The target is a MIP18 family-like domain-containing protein from the TACK group of archaea, and the binder is a helical minibinder of 70 residues.

Target sequence: MSGENDVKEKIIQVLREVYDPEIPVNVYDLGLIYGIDVDQEGNVKIEMTLTAVGCPLAGMIAYRVEEAIKENVPEAKKVDIKIVWDPPWTPERITPEGREILRKVFGYDVVEKWMEHYRK

Starting binder: PSPEALRRIAFFQELVRIDEKQIRDTRRLMLKSKREGKLSGEQQRQFLEMIRGFQRFVRMYERKIAALRQ

The predicted pose of the binder on its target:
Amino acid sequence: MSGENDVKEKIIQVLREVYDPEIPVNVYDLGLIYGIDVDQEGNVKIEMTLTAVGCPLAGMIAYRVEEAIKENVPEAKKVDIKIVWDPPWTPERITPEGREILRKVFGYDVVEKWMEHYRK
Amino acid sequence: PSPEALRRIAFFQELVRIDEKQIRDTRRLMLKSKREGKLSGEQQRQFLEMIRGFQRFVRMYERKIAALRQ
């Protein structure tokens, strides 16, 4: 139990180091991670999505996440990244930290602007 | 520049460093895949497309820094 939580926290720290090439926020604060499961044997299963359905970089982003975890979390013996599209990602999933970064980069509350498009 | 402009310059400089790391990490993984005989033409195109995405952000940040210094 506690050892699995320690590994999960290390995985989250790694996820905060991997950035999306289309939106200038790490994959964790962008709200792309739907689930992290770590068992006692070091099997790691991650469900993640992307901001657009059918993104042509989906496989490559997943590969970068997988390799970053393997390289930086020695307790992660097997890493399986599953790209899921349901529920679809929305800007509401962006963390407060991600939203503040975007506001600083673009000079306005870009998340609120994107929410207007999603409601249409 | 004002203290506010200096804080914003530092913020954008940090983002440049972050994206330069993304570019380095992506290139390293691409080269590893090539050495292992696993780099298809499609995979190479995908790696390069990711790198170009980060490079576009670096250029945007550098423009913002330059504007804040004027």
């Amino acid at each position: 139990m506690s050892g699995e939580n320690d590994v999960k926290e290390k995985i989250i720290q790694v996820l905060r180091e991997v950035y999306d090439p289309e939106i200038p926020v790490n994959v964790y604060d962008l709200g792309l991670i739907y689930g992290i499961d770590v068992d006692q044997e070091g099997n790691v299963k991650i469900e993640m999505t992307l901001t657009a359905v059918g993104c042509p970089l989906a496989g490559m982003i997943a590969y970068r996440v997988e390799e970053a975890i393997k390289e930086n979390v020695p307790e992660a013996k097997k890493v399986d990244i599953k790209i899921v599209w349901d529920p679809p990602w929305t800007p509401e999933r962006i963390t407060p930290e991600g939203r503040e970064i975007l506001r600083k980069v673009f000079g306005y509350d870009v998340v609120e602007k994107w929410m207007e498009h999603y409601r249409k | 520049p004002s203290p506010e402009a200096l804080r914003r310059i530092a913020f954008f400089q940090e983002l440049v460093r972050i994206d330069e790391k993304q570019i380095r990490d992506t290139r390293r993984l691409m080269l590893k895949s090539k050495r292992e005989g696993k780099l298809s033409g499609e995979q190479q195109r995908q790696f390069l497309e990711m790198i170009r995405g980060f490079q576009r952000f670096v250029r945007m940040y550098e423009r913002k820094i330059a504007a804040l210094r004027q």

The site has a hydrophobic middle, where target Leu57, Met60, Ile61 and Tyr63 lie near a loop running from Val18 to Pro24. Charged target residues, including Glu22, Arg64, Glu67 and Glu71, border it, and Lys104 and Val105 offer a further patch. The binder covers this surface with two helices. Nothing here has been measured, as the structures and the effects on binding are all computed. Each mutant is built on the best design so far, the working design, and compared with it.

Binder Phe47 rests against target Met60 and Tyr63, and binder Tyr61 against target Val105. Is a mutant with Phe47 to Met and Tyr61 to Thr predicted to bind worse? Yes, far worse, and it cannot be placed reliably on the target. Removing both rings may leave the second helix poorly supported, though neither substitution can be blamed alone.

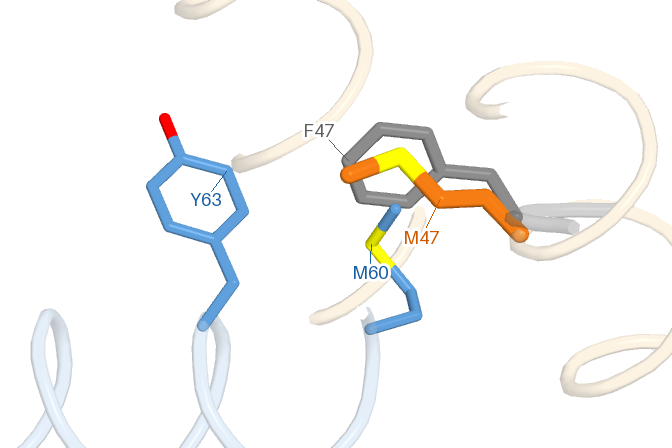
Phe47 to Met beside target Met60 and Tyr63, with the old side chain gray, the new one orange and target residues blue. The close-ups each come from a single predicted structure, whose polar contacts are dashed; the discussion ignores those that don't recur across predictions.

On the binder's first helix, Phe12 contacts target Val105 and Asp25 grazes target Arg64. Do Phe12 to Met and Asp25 to Pro weaken or strengthen the modelled association? They weaken it greatly. Methionine hardly reaches Val105, binder Phe11 loses that residue, and binder Arg28 loses its salt bridge to target Glu71. Proline lacks the backbone hydrogen a helix needs and may distort this one, but the missing ring could also matter.

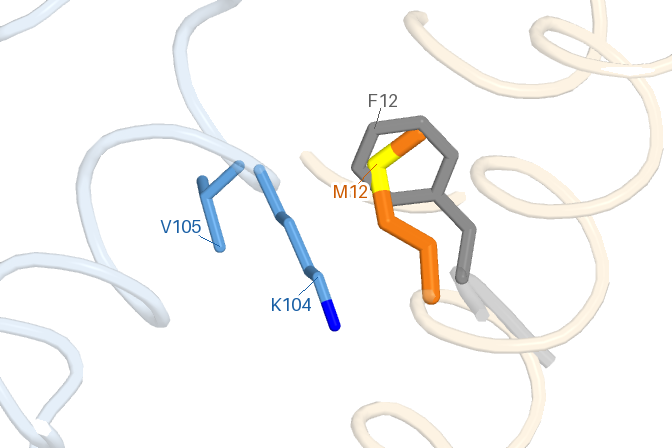
Phe12 to Met, with target Lys104 and Val105.

Binder Gln43, on the second helix, lies against target Met60. Is Gln43 to Glu predicted to be affinity-enhancing, affinity-reducing or neutral? Affinity-enhancing, and this mutant becomes the working design. Glutamate keeps the Met60 contact, while binder Arg56 loses its salt bridge to target Glu22. These contacts do not explain the gain.

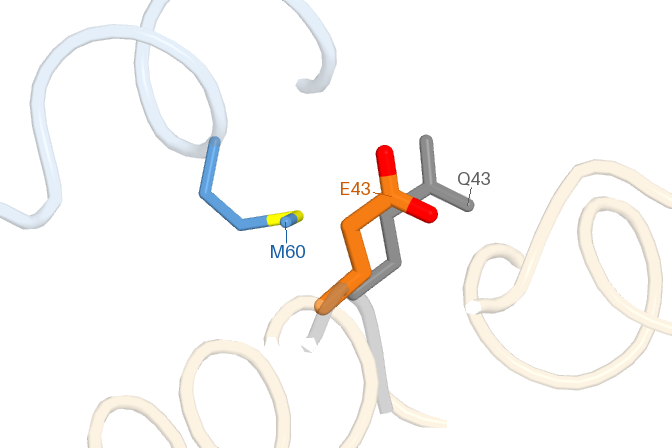
Gln43 to Glu beside target Met60.

Binder Leu15 only brushes target Val105, whereas binder Phe57 lies along target Glu22, Ile23 and Pro24. Should we expect worse binding from Leu15 to Ile with Phe57 to Arg? Yes, the prediction is much worse. Isoleucine stays marginal, and arginine hydrogen-bonds to the backbone of target Asp20, Pro21 and Ile23, but binder Glu43 and Gln46 lose target Met60 and Leu57, respectively. The new bonds may not repay the cost of stripping water from a charge, and isoleucine may suit the helix less well.

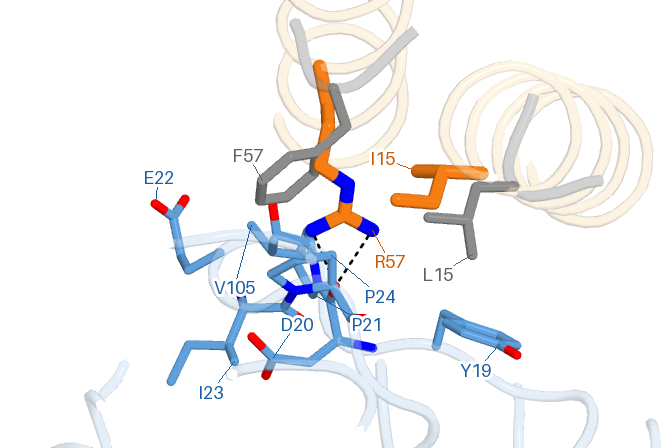
Phe57 to Arg and Leu15 to Ile, with target Tyr19 through Pro24 and Val105.

Binder Glu49 touches target Leu57 but sits near the like charge of target Glu22. Does Glu49 to Gly loosen or tighten the predicted association? It loosens it sharply. Glycine makes no lasting contact with the target. Any relief from repulsion is probably outweighed by the lost packing and by glycine's tendency to destabilize a helix.

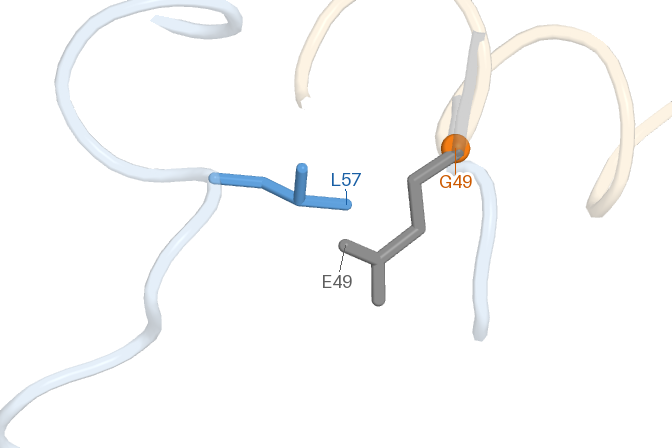
Glu49 to Gly beside target Leu57.

Binder Lys32 forms a salt bridge with target Glu67, and binder Tyr61 leans on target Val105. Do Lys32 to Tyr and Tyr61 to Met raise computed affinity, lower it or leave it alone? They lower it greatly, and no dependable bound arrangement emerges. Both mutants that replace Tyr61 have fared this way, which suggests its ring matters, although each carries another substitution that could be responsible.

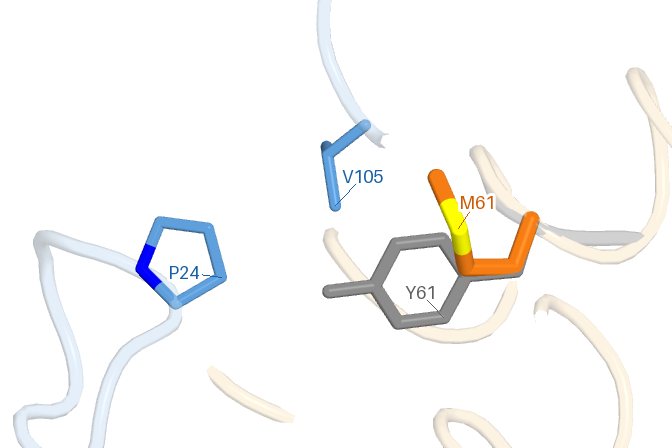
Tyr61 to Met, laid onto the earlier design's pose, with target Pro24 and Val105.

Binder Phe11 spans target Lys104 and Val105. Is the Phe11 to Leu mutant predicted to bind worse? Yes, worse. Leucine keeps Lys104 but loses Val105. Since both side chains are hydrophobic, the reach and flat shape of phenylalanine probably make the difference.

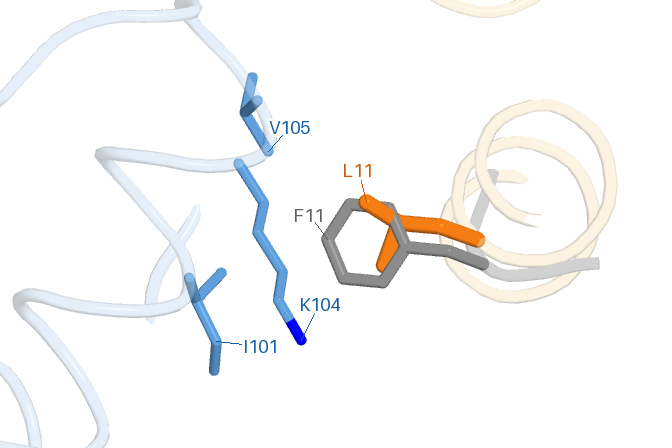
Phe11 to Leu, with target Ile101, Lys104 and Val105.

The working design thus still has Phe11 on target Lys104 and Val105, and Glu49 on target Leu57. Do Phe11 to Trp and Glu49 to Ile weaken or strengthen the modelled association? They weaken it severely. Isoleucine keeps Leu57 and removes the charge repulsion, but tryptophan, like leucine, holds Lys104 without Val105. Position 11 may need a particular shape more than bulk, though the loss cannot be divided between the substitutions.

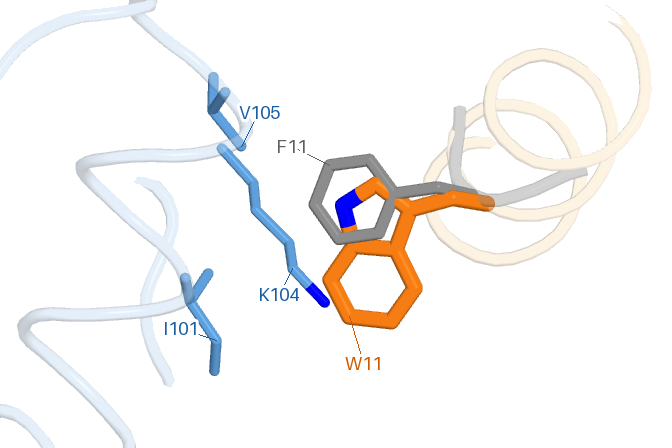
Phe11 to Trp, with target Ile101, Lys104 and Val105.

In the working design, Ser33 makes only glancing contact with target Tyr63. Would you class Ser33 to Asn as enhancing, reducing or neutral for predicted affinity? Strongly reducing. Asparagine settles against Tyr63 and hydrogen-bonds to it, yet binder Gln46 and Glu49 both lose target Leu57. A local gain on the first helix may come at the price of shifting the second.

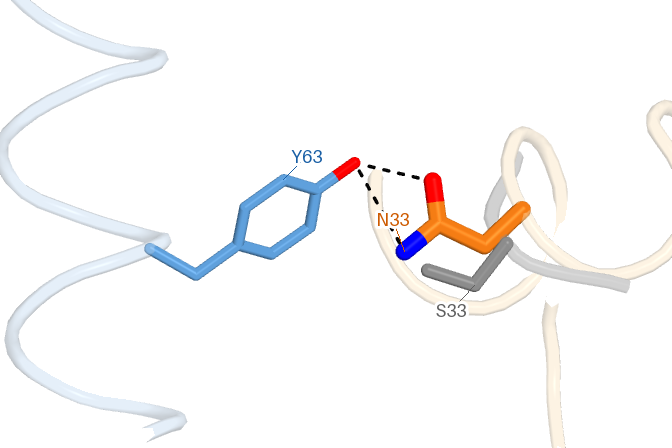
Ser33 to Asn beside target Tyr63.

Binder Leu15 skims target Val105, and binder Phe54 covers target Tyr19, Asp20 and Pro21. Will Leu15 to Phe with Phe54 to Tyr make predicted binding worse? No, it is about equal, and the working design stays. Phe15 reaches target Tyr19 and Ile101, while Tyr54 hydrogen-bonds to target Arg64 and the Tyr19 backbone but gives up Asp20. The new bonds may merely replace bonds to water, or the substitutions may offset each other.

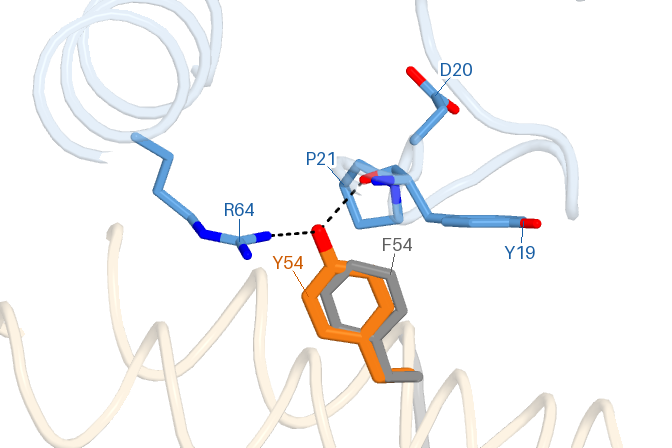
Phe54 to Tyr, with target Tyr19, Asp20, Pro21 and Arg64.

Binder Gly53 scarcely meets target Pro21, and binder Val58 has no consistent partner on the target. Do Gly53 to Arg and Val58 to Ile weaken or strengthen the computed association? They strengthen it, and both enter the working design. Arginine lies against target Pro21, Glu22 and Leu57 and forms a salt bridge with Glu22, whose close approach to binder Glu49 disappears. It plausibly fills a gap while supplying the opposite charge. Ile58 stays off the target, but a contribution from it cannot be excluded.

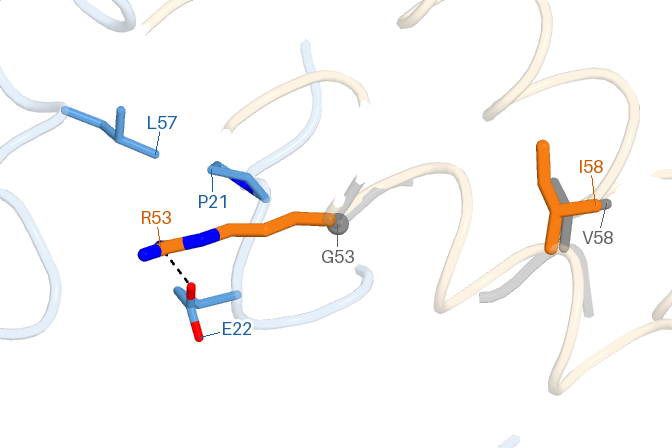
Gly53 to Arg and Val58 to Ile, with target Pro21, Glu22 and Leu57.

Binder Arg7, on the first helix, does not engage the target in any sustained way. Is Arg7 to Glu expected to enhance affinity, reduce it or be neutral? About neutral, so it is not kept. Glutamate finds no partner either, which is probably why even a charge reversal matters so little.

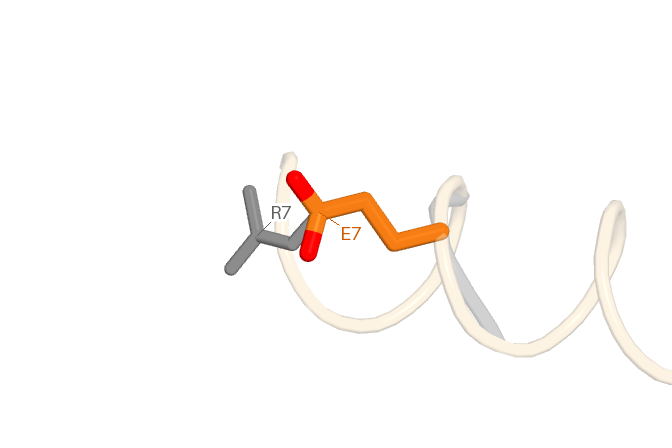
Arg7 to Glu, with no target residue near enough to draw.

Binder Ser33 still only grazes target Tyr63. Is the Ser33 to Arg mutant predicted to bind worse? No, better, and it becomes the working design. Arginine lies against Tyr63 and hydrogen-bonds to it, and binder Glu43 gains a hydrogen bond to the same tyrosine. Binder Asp25 also forms a salt bridge with target Arg64. Asparagine makes the same kinds of contact with Tyr63, so those alone cannot be the reason. The longer arginine may reach it without pulling the second helix off target Leu57, though Arg53 and Ile58 are now present too.

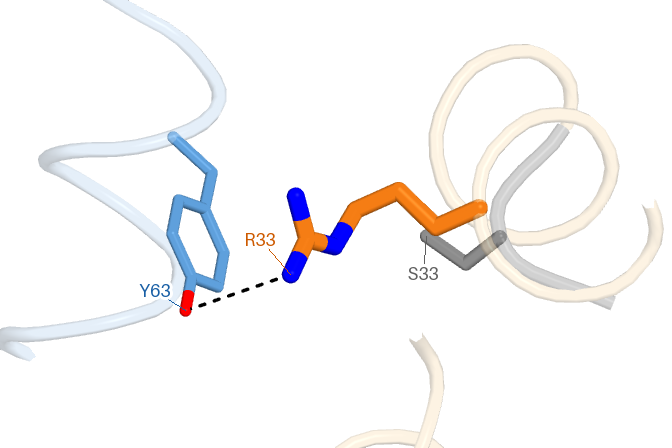
Ser33 to Arg beside target Tyr63.

Binder Glu43 now touches target Met60 and hydrogen-bonds to target Tyr63. Does Glu43 to Asp weaken or strengthen the predicted association? It does neither to any clear degree, and glutamate stays. The shorter aspartate keeps Met60 but loses the hydrogen bond, suggesting that the negative charge counts for more than that bond.

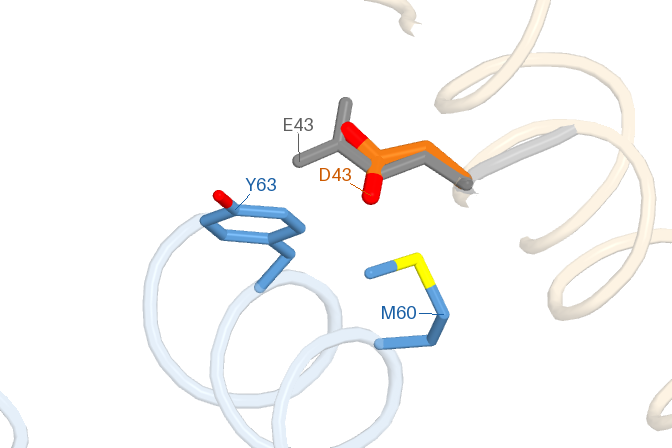
Glu43 to Asp, with target Met60 and Tyr63.

Binder Met50 nestles among target Pro21, Leu57, Met60 and Ile61. Is Met50 to Trp modelled as affinity-enhancing, affinity-reducing or neutral? Affinity-reducing, by a wide margin. Tryptophan touches the same residues, so the contacts alone give no explanation. Its large, rigid ring probably fits poorly where flexible methionine can adapt.

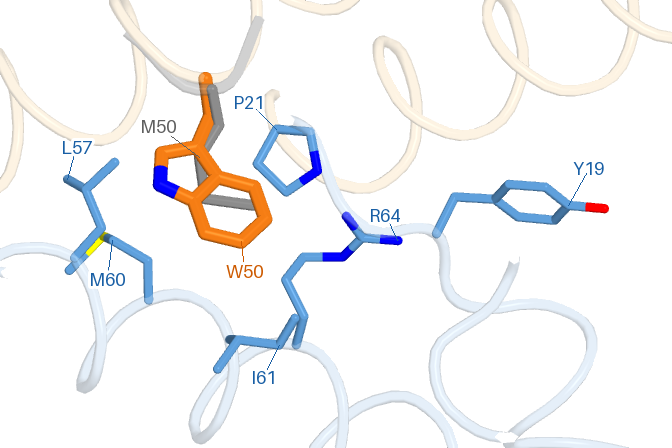
Met50 to Trp among target Tyr19, Pro21, Leu57, Met60, Ile61 and Arg64.

With binder Glu43 still against target Met60 and bonded to target Tyr63, is Glu43 to Phe expected to make binding worse? Yes, worse. The ring contacts both residues, but the hydrogen bonds to Tyr63 from binder positions 43 and 33 vanish, as does the salt bridge from binder Asp25 to target Arg64. Since glutamate outdoes glutamine and aspartate roughly matches it, this position appears to prefer an acid.

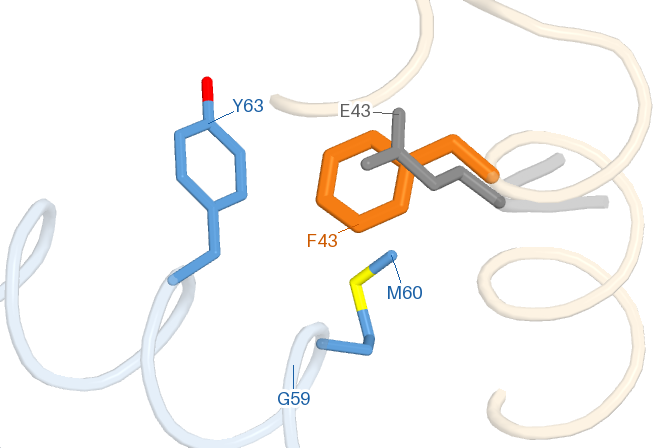
Glu43 to Phe, with target Gly59, Met60 and Tyr63.

The best design overall carries Ser33 to Arg, Gln43 to Glu, Gly53 to Arg and Val58 to Ile. It is predicted to bind far better than the starting binder, and its interface is modelled with confidence.

Final binder: PSPEALRRIAFFQELVRIDEKQIRDTRRLMLKRKREGKLSGEEQRQFLEMIRRFQRFIRMYERKIAALRQ

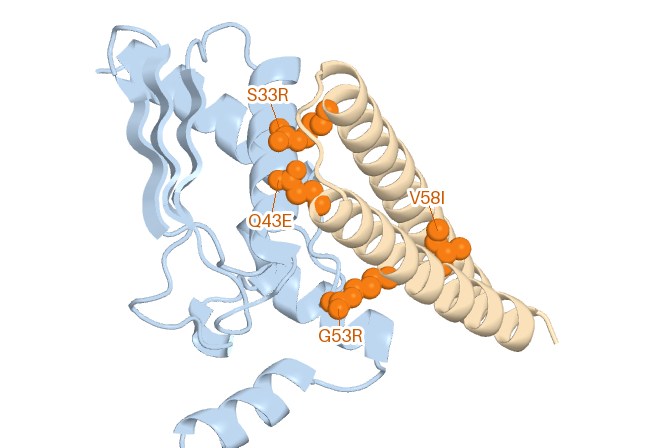
The final complex, with the target pale blue, the binder pale orange and side chains that differ from the start as orange spheres.

What, then, does this target want? The predictions favor a hydrophobic face on the binder's second helix, with flexible Met50 among target Pro21, Leu57, Met60 and Ile61. They favor keeping aromatic rings at binder positions 47, 54, 57 and 61, and at 11 and 12 near target Val105, though only Phe11 is tested on its own. Binder position 49 appears to need a side chain that reaches target Leu57.

Around that face, the predictions favor long polar side chains on the binder: arginine at 33 against target Tyr63, an acid at 43, and arginine at 53 opposite target Glu22, the last tested only alongside Ile58. In the final model, binder Gln22 hydrogen-bonds to the target backbone at Glu17 and Tyr19, and binder Asp25, Arg28 and Lys32 pair with target Arg64, Glu71 and Glu67, respectively.

The predictions disfavor leucine at binder position 11, asparagine at 33, phenylalanine at 43, glycine at 49, tryptophan at 50, and probably proline within a helix. They also caution against judging a substitution by the contacts it adds, since a new hydrogen bond may be worth less than the packing lost elsewhere.